Recognition of a bacterial cupin domain by a helical minibinder

The target is a bacterial cupin domain protein: MPFIDIENMTPIEPLPGCRLRTPYGENLMLSHVDMDEGAAIPTHDHPHEQGGIVLKGKLELTIDGEARILEAGQMYIIPPNTPHKAVAVDGPAVALDVFSPVREDYAEAFNKYIPAD

The starting binder has 93 residues: GEKILTLKEIKEVSQEAYDILKANLKATSKERKALYKKFRGPKYMDGLKQLLKNENKEIRILAHAIIGMFKFNAGTPAEVAEAFEKLLKALNQ

The predicted pose of the binder on its target:
């Protein structure tokens, strides 16, 4: 289905305060990330190239050790296998991430329910 | 299937995981991912999953975070060890 109604997708919450909705196609995964204030995605890396944009709020994004606070409209590209972490600061935050290729770990894990609190 | 564990058993396994993480603070990304694959086994995960239903909200949040870090290979060993330290402190109250 080419038109996505993100608001009607049930999110999963792989980490506390981080709600993800990850529709995907053949080669791309979109990841809508809704983060409570102070919610964190800890340091990680993956072979998938990741681009993104902050949609709401402020996101402190650390890429390869360089930290920046990004506001709505600001974008980033994270090369493959580059360590990064994120924290919603000064309130809740929303970001859209794009992965290529599709993250099979997200696709597989998000077919398994992880209960919200 | 999932094993039902006593609080004492959960604390012992959590302490073991903490000690292993502290011994591996300098793990490379590849070594870290291999370590977290072992932590996804039932020995470590059964207790954490049981804690998702604990009456204490802080314990539920910490268990949720640790499960997520193992499942998604997220968190340096130091970051995961810190979460276990907080969990153990909360379990000892």
């Amino acid at each position: 289905m080419p038109f996505i109604d993100i608001e009607n997708m049930t999110p999963i919450e792989p980490l506390p305060g981080c709600r993800l909705r990850t529709p995907y196609g053949e080669n791309l995964m979109l990841s809508h990330v809704d983060m409570d204030e102070g919610a964190a995605i800890p340091t990680h890396d993956h072979p998938h190239e990741q681009g993104g944009i902050v949609l709401k709020g402020k996101l402190e994004l650390t890429i390869d050790g360089e930290a920046r606070i990004l506001e709505a409209g600001q974008m980033y590209i994270i090369p493959p296998n580059t360590p990064h972490k994120a924290v919603a600061v000064d309130g809740p935050a929303v970001a859209l991430d794009v992965f290529s290729p599709v993250r099979e770990d997200y696709a597989e894990a998000f077919n398994k329910y992880i209960p919200a609190d | 299937g999932e094993k039902i564990l006593t609080l004492k058993e959960i604390k012992e396994v959590s302490q073991e995981a903490y000690d292993i993480l502290k011994a591996n603070l300098k793990a490379t990304s590849k070594e870290r991912k291999a370590l977290y694959k072992k932590f996804r086994g039932p020995k470590y995960m059964d207790g954490l999953k049981q804690l998702l239903k604990n009456e204490n909200k802080e314990i539920r949040i910490l268990a949720h975070a640790i499960i997520g870090m193992f499942k998604f290979n997220a968190g340096t060993p130091a970051e995961v060890a810190e979460a276990f330290e907080k969990l153990l402190k909360a379990l000892n109250q």

The site consists mainly of two target loops, one running from Ile12 to Pro16 and the other from Pro42 to Pro47, with helical Tyr106 nearby. The binder's second helix presents Ser29, Arg32 and Lys33 to target Asp45. Its fourth helix lays Ile61, His64 and Ala65 against Pro16, Met69 against Pro42, and Phe72 against Pro14 and Tyr106. The following binder loop, Ala74 to Thr76, joins Glu79 in holding target Pro42 and Thr43.

All structures and binding effects described here, however plausible, are computed rather than measured. Each mutant is built from and compared with the best design so far, called the reference. Mutations always belong to the binder.

The predicted effect of R32K, R60E, A65N and E79K on binding is strongly negative. Arg32 forms a salt bridge with target Asp45, Ala65 packs against Pro16, and Glu79 hydrogen-bonds to Thr43, while Arg60 has no steady partner. Lysine cannot accept hydrogen bonds as glutamate does, but the mutant has no reliable pose in which to trace the damage.

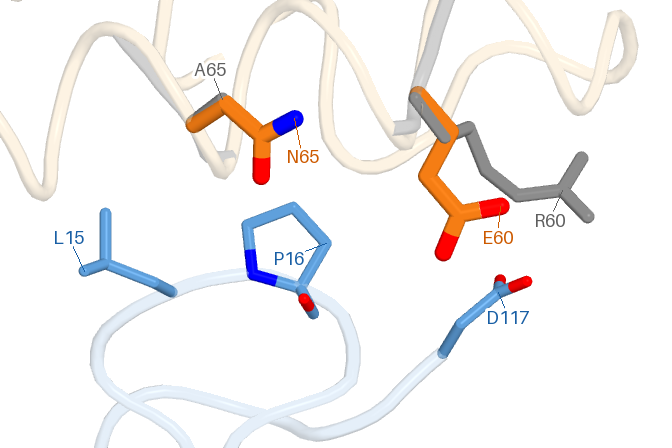
A65N and R60E near target Leu15 and Pro16, with the mutant laid onto the earlier pose, old side chains gray, new ones orange and target residues blue. In every panel, a dashed line is a polar contact in that particular model; only those that persist from model to model count as bonds in the text.

According to the prediction, the R60W, A74L, E79L mutant binds far worse than the reference. Leucine enlarges the side chain that meets target Pro42 from position 74, and removes the polar group that meets Thr43 from position 79. With the docking uncertain, neither change can be separated from the added tryptophan.

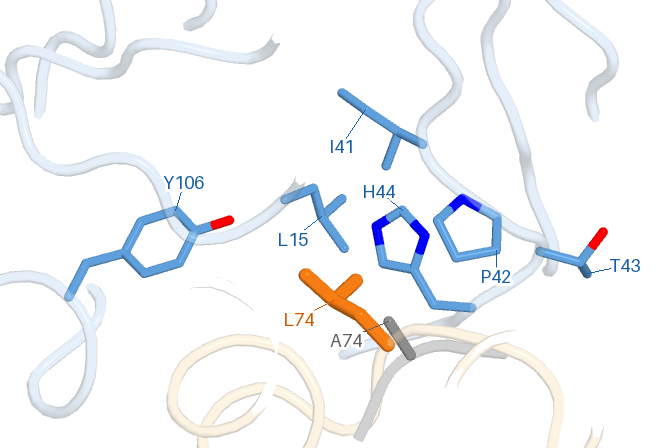
A74L among target Leu15, Ile41, Pro42, His44 and Tyr106.

For the modelled complex, R32H, G75R and T76H together sharply reduce affinity, and no dependable pose emerges. In the reference, Gly75 makes a backbone-to-backbone hydrogen bond with target Thr43, and Thr76 packs against the same residue. So close an approach may leave no room for arginine. Histidine at 32 is also shorter than arginine and mostly uncharged, a poorer partner for Asp45.

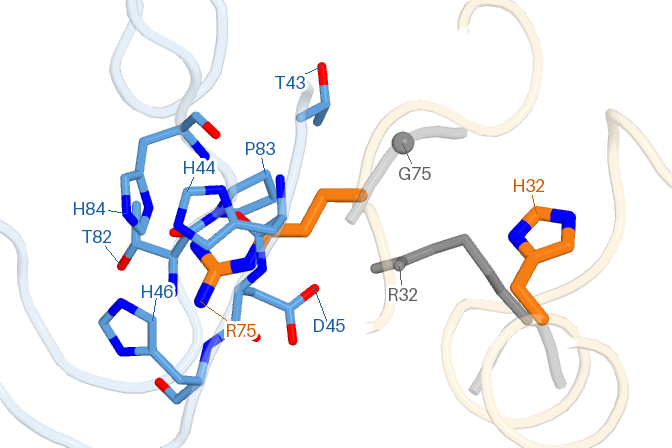
G75R and R32H near target Thr43 to His46, with the mutant laid onto the earlier pose.

The F72Y, A74G mutant is predicted to bind much less avidly than the reference. Phe72, which rests on target Pro14, Tyr106 and Ala109, acquires a hydroxyl, while Ala74 loses the methyl group that meets Pro42. Glycine may loosen the loop, although the mutant cannot be placed well enough to confirm this.

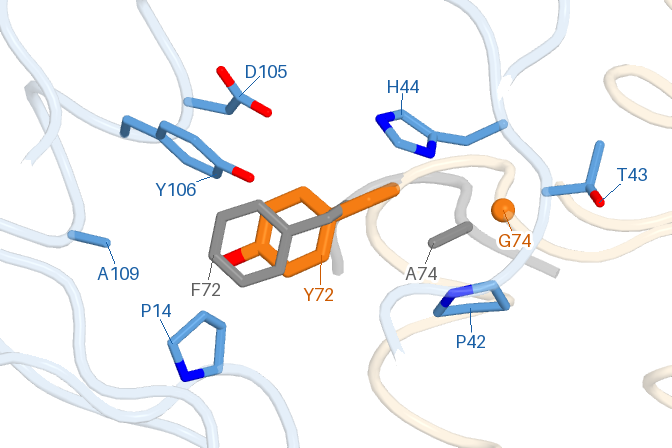
F72Y and A74G beside target Pro14, Pro42 and Tyr106.

The computed effect of R32Q and E79R is heavily unfavorable, again without a settled pose. Glutamine removes a charge facing target Asp45, and arginine replaces the hydrogen-bond acceptor facing Thr43. At least one of these polar attachments therefore seems important.

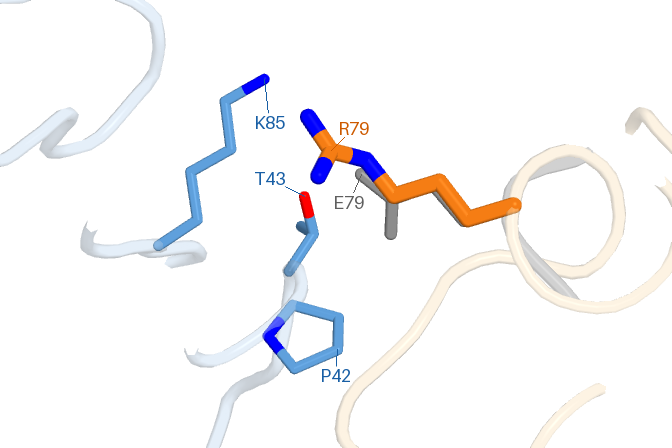
E79R near target Pro42, Thr43 and Lys85, with the mutant laid onto the earlier pose.

The prediction has the I20E, I61T mutant binding better than the reference. Position 20, in the first helix, has no steady target contact before or after. Thr61, smaller and more polar than isoleucine but likewise branched, still packs on target Pro16. The contacts do not explain the gain. Both mutations are carried forward in the new reference.

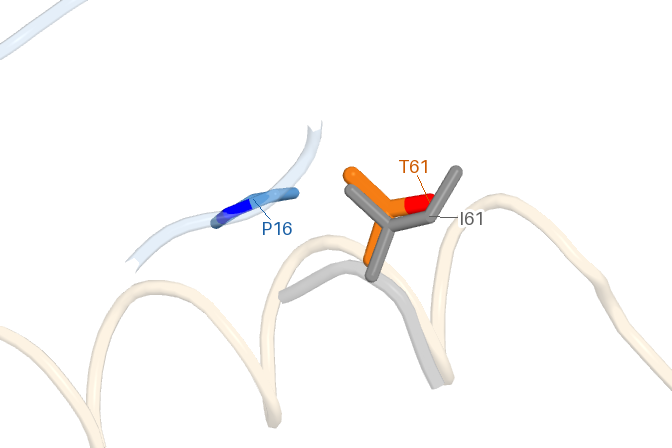
I61T beside target Pro16.

Combining R32Y, K33Y and G68R greatly lowers the predicted affinity and leaves the docking unresolved. The tyrosines remove the positive charges paired with target Asp45. Gly68 only grazes Pro14 and Leu15, but an arginine there may need more space than the helix face allows.

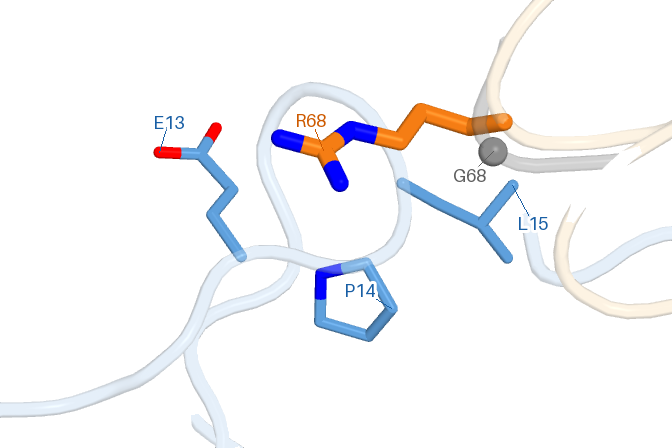
G68R near target Glu13, Pro14 and Leu15.

The H64V, A65V, M69E, E79R mutant is expected to bind far less tightly than the reference. His64 hydrogen-bonds to the backbone of target Glu13 and packs against Glu13, Leu15 and Pro16, a double role that valine cannot fill. The mutant also adds bulk beside Pro16, brings a charge to nonpolar Pro42 and gives up the Glu79 carboxylate. No trustworthy pose distinguishes these possible costs.

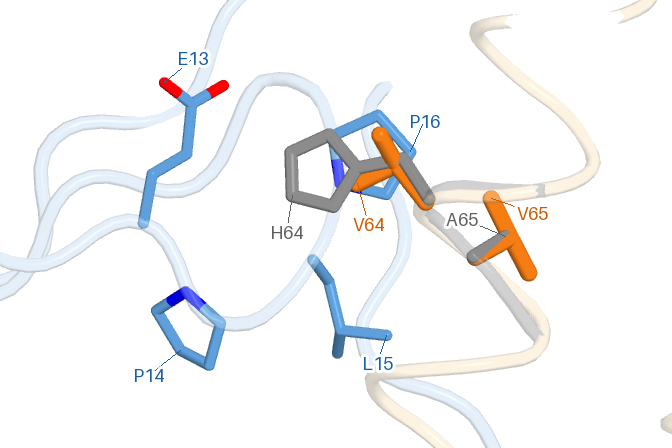
H64V and A65V near target Glu13 to Pro16, with the mutant laid onto the earlier pose.

The effect of K33F, T61A and E79Y on modelled binding is markedly negative. Aromatic rings replace the charged groups that engage target Asp45 and Thr43, and alanine offers Pro16 less surface than threonine. The loss of polar pairing is a plausible cause, though the mutant's position on the target is uncertain.

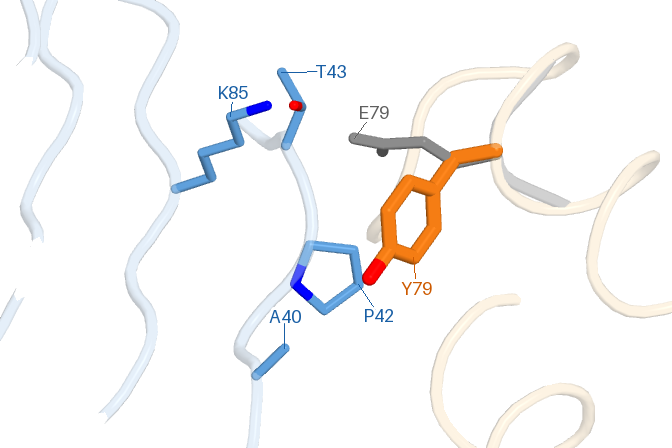
E79Y near target Pro42, Thr43 and Lys85, with the mutant laid onto the earlier pose.

By prediction, the S29A, R32K, T61F, H64E mutant binds much worse than the reference and finds no convincing pose. At target Asp45, it removes the Ser29 hydroxyl and trades the broad guanidinium of Arg32 for an amine. At Pro16, it introduces a bulky ring and replaces His64 with an acid that may be repelled by nearby Glu13.

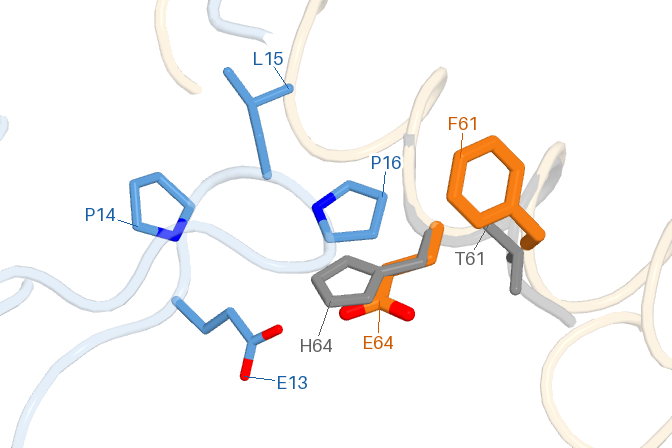
H64E and T61F beside target Glu13 to Pro16.

In the computed complex, G75D and E79T amount to a large loss of affinity. Both positions hydrogen-bond to target Thr43 in the reference. Aspartate may crowd the backbone pairing, and threonine may be too short to stand in for glutamate, but there is no firm pose to test either idea.

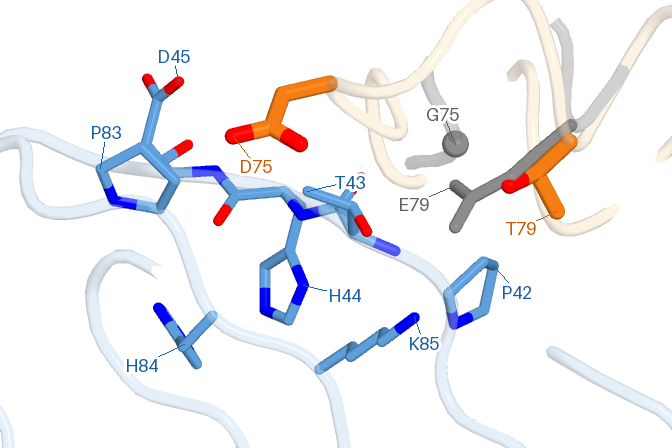
G75D and E79T near target Thr43, Asp45 and Lys85, with the mutant laid onto the earlier pose.

The K33Q, A65K, F72Y mutant is predicted to bind less avidly than the reference. Gln33 loses the salt bridge to target Asp45 and finds no steady substitute. Lys65 still packs on Pro16, and Tyr72 keeps Pro14, Asp105 and Tyr106 but loses Ala109. Binder Ala74 also parts from Pro42, so the decline may be spread across the interface.

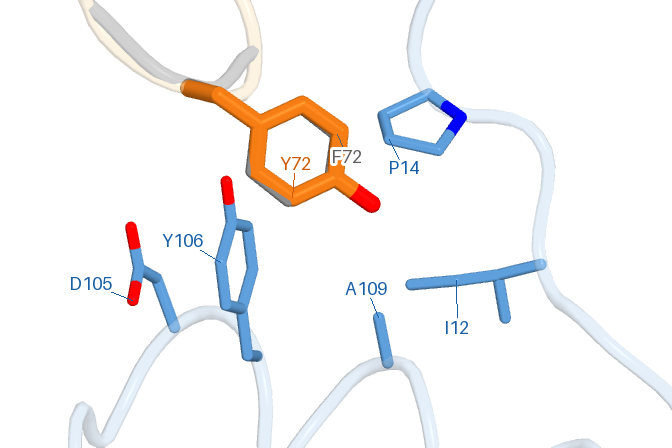
F72Y among target Ile12, Pro14, Asp105, Tyr106 and Ala109.

The predicted effect of V13A, K33R and A74F is positive. Where Ala74 meets only target Pro42, Phe74 reaches Leu15, Ile41, Pro42, His44 and Tyr106, apparently filling a largely nonpolar hollow between the loops. Arg33 keeps the salt bridge to Asp45 and adds a hydrogen bond to its backbone. Position 13 makes no steady contact in either form. The ring is an attractive explanation, but its contribution is not isolated. All three mutations enter the reference.

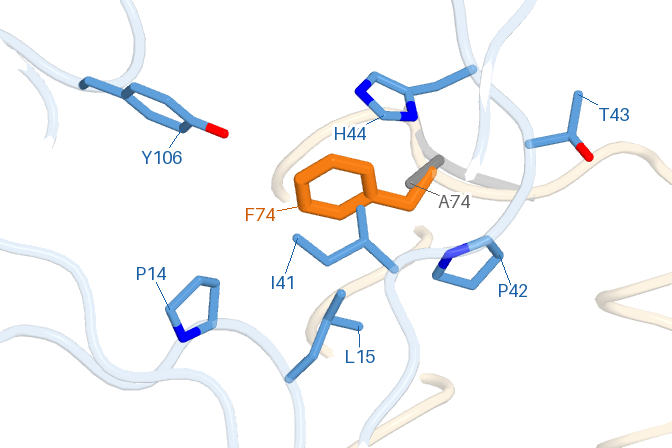
A74F among target Leu15, Ile41, Pro42, His44 and Tyr106.

According to the prediction, the G41A, F72Y, T76I, A78E mutant binds better than the reference. Tyr72 retains target Pro14 and Tyr106 and extends to Ile12, while Ile76 packs on Thr43 as threonine does, with a more hydrophobic surface. Binder positions 41 and 78 remain without steady partners, and Arg33 loses its salt bridge to Asp45. Since F72Y also occurs in two poorer mutants, its value probably depends on the accompanying residues. This mutant becomes the reference.

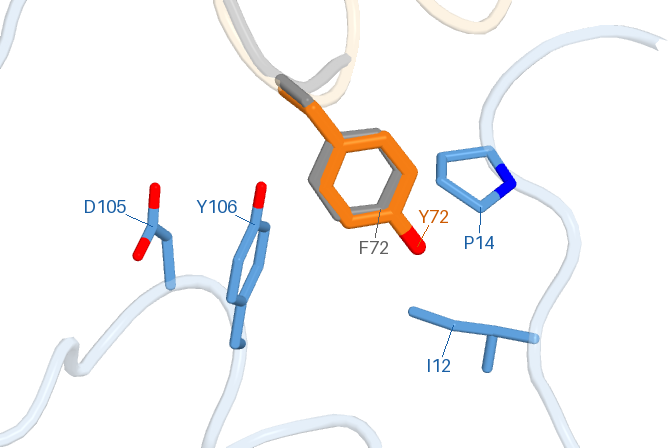
F72Y among target Ile12, Pro14, Asp105 and Tyr106.

Together, Y72P and F74N severely reduce the modelled affinity. Pro72 touches target Asp105 and Tyr106 but abandons Ile12 and Pro14, and may distort its helix. Asn74 gains a hydrogen bond to Asp45 while surrendering the packing on Leu15, Ile41, Pro42 and His44. The new polar contact seems poor compensation for the aromatic surface lost.

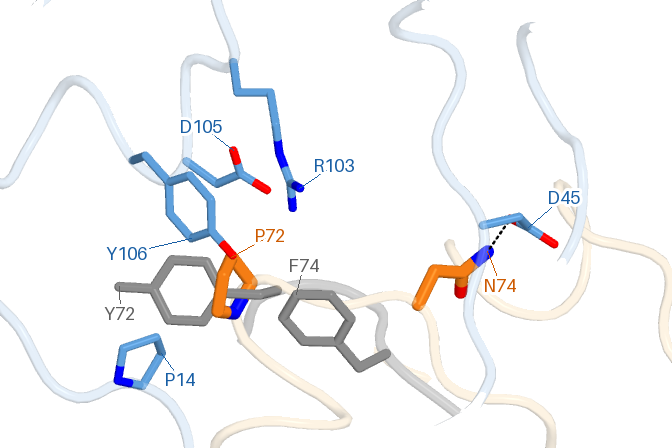
F74N and Y72P near target Pro14, Asp45 and Tyr106, with the old binder laid onto the new pose.

The R32T, H64F mutant is expected to bind far less avidly than the reference. Thr32 makes no steady contact with the target; binder Arg33 recovers its salt bridge to Asp45 but drops its bond to that residue's backbone. Phe64 preserves the packing on Glu13, Leu15 and Pro16, yet cannot hydrogen-bond to the Glu13 backbone. Packing alone appears insufficient to replace the lost polar contacts.

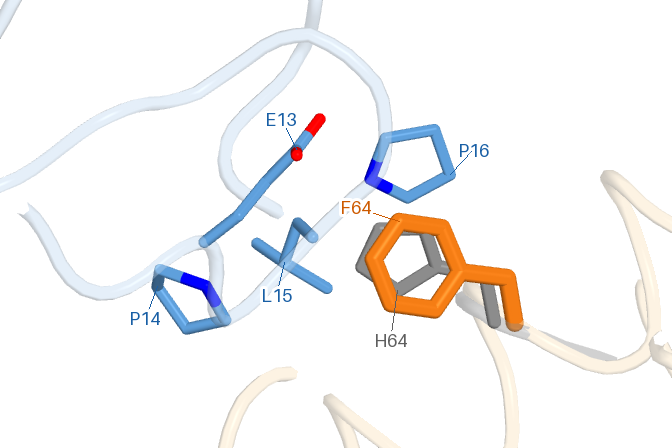
H64F beside target Glu13 to Pro16.

The best design carries V13A, I20E, K33R, G41A, I61T, F72Y, A74F, T76I and A78E. It is predicted to bind far better than the starting binder, with a confidently modelled interface.

Its sequence is: GEKILTLKEIKEASQEAYDELKANLKATSKERRALYKKFRAPKYMDGLKQLLKNENKEIRTLAHAIIGMFKYNFGIPEEVAEAFEKLLKALNQ

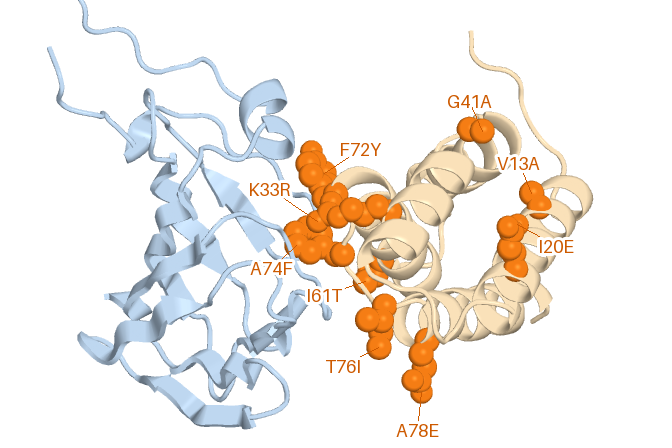
The whole final complex, with the target pale blue, the binder pale orange and side chains that differ from the start as orange spheres.

The predictions favor a binder that combines precise polar attachments with aromatic packing. Target Asp45 is best served by Ser29, Arg32 and Arg33, and Thr43 by the backbone of Gly75 and the carboxylate of Glu79, with Ile76 packed alongside. His64 supplies both a ring and a hydrogen bond to the Glu13 loop, while compact Thr61 and Ala65 cover Pro16. Met69 rests on Pro42, Phe74 spans the two loops, and an aromatic residue at 72 meets Pro14 and Tyr106.

The predictions disfavor replacing Arg32, His64 or Glu79, adding a charged side chain at Gly75, or exchanging the rings at 72 and 74 for proline and a small polar residue. Every mutant making such changes fares far worse, although each carries several mutations, so the evidence is firmer for the arrangement as a whole than for any one position.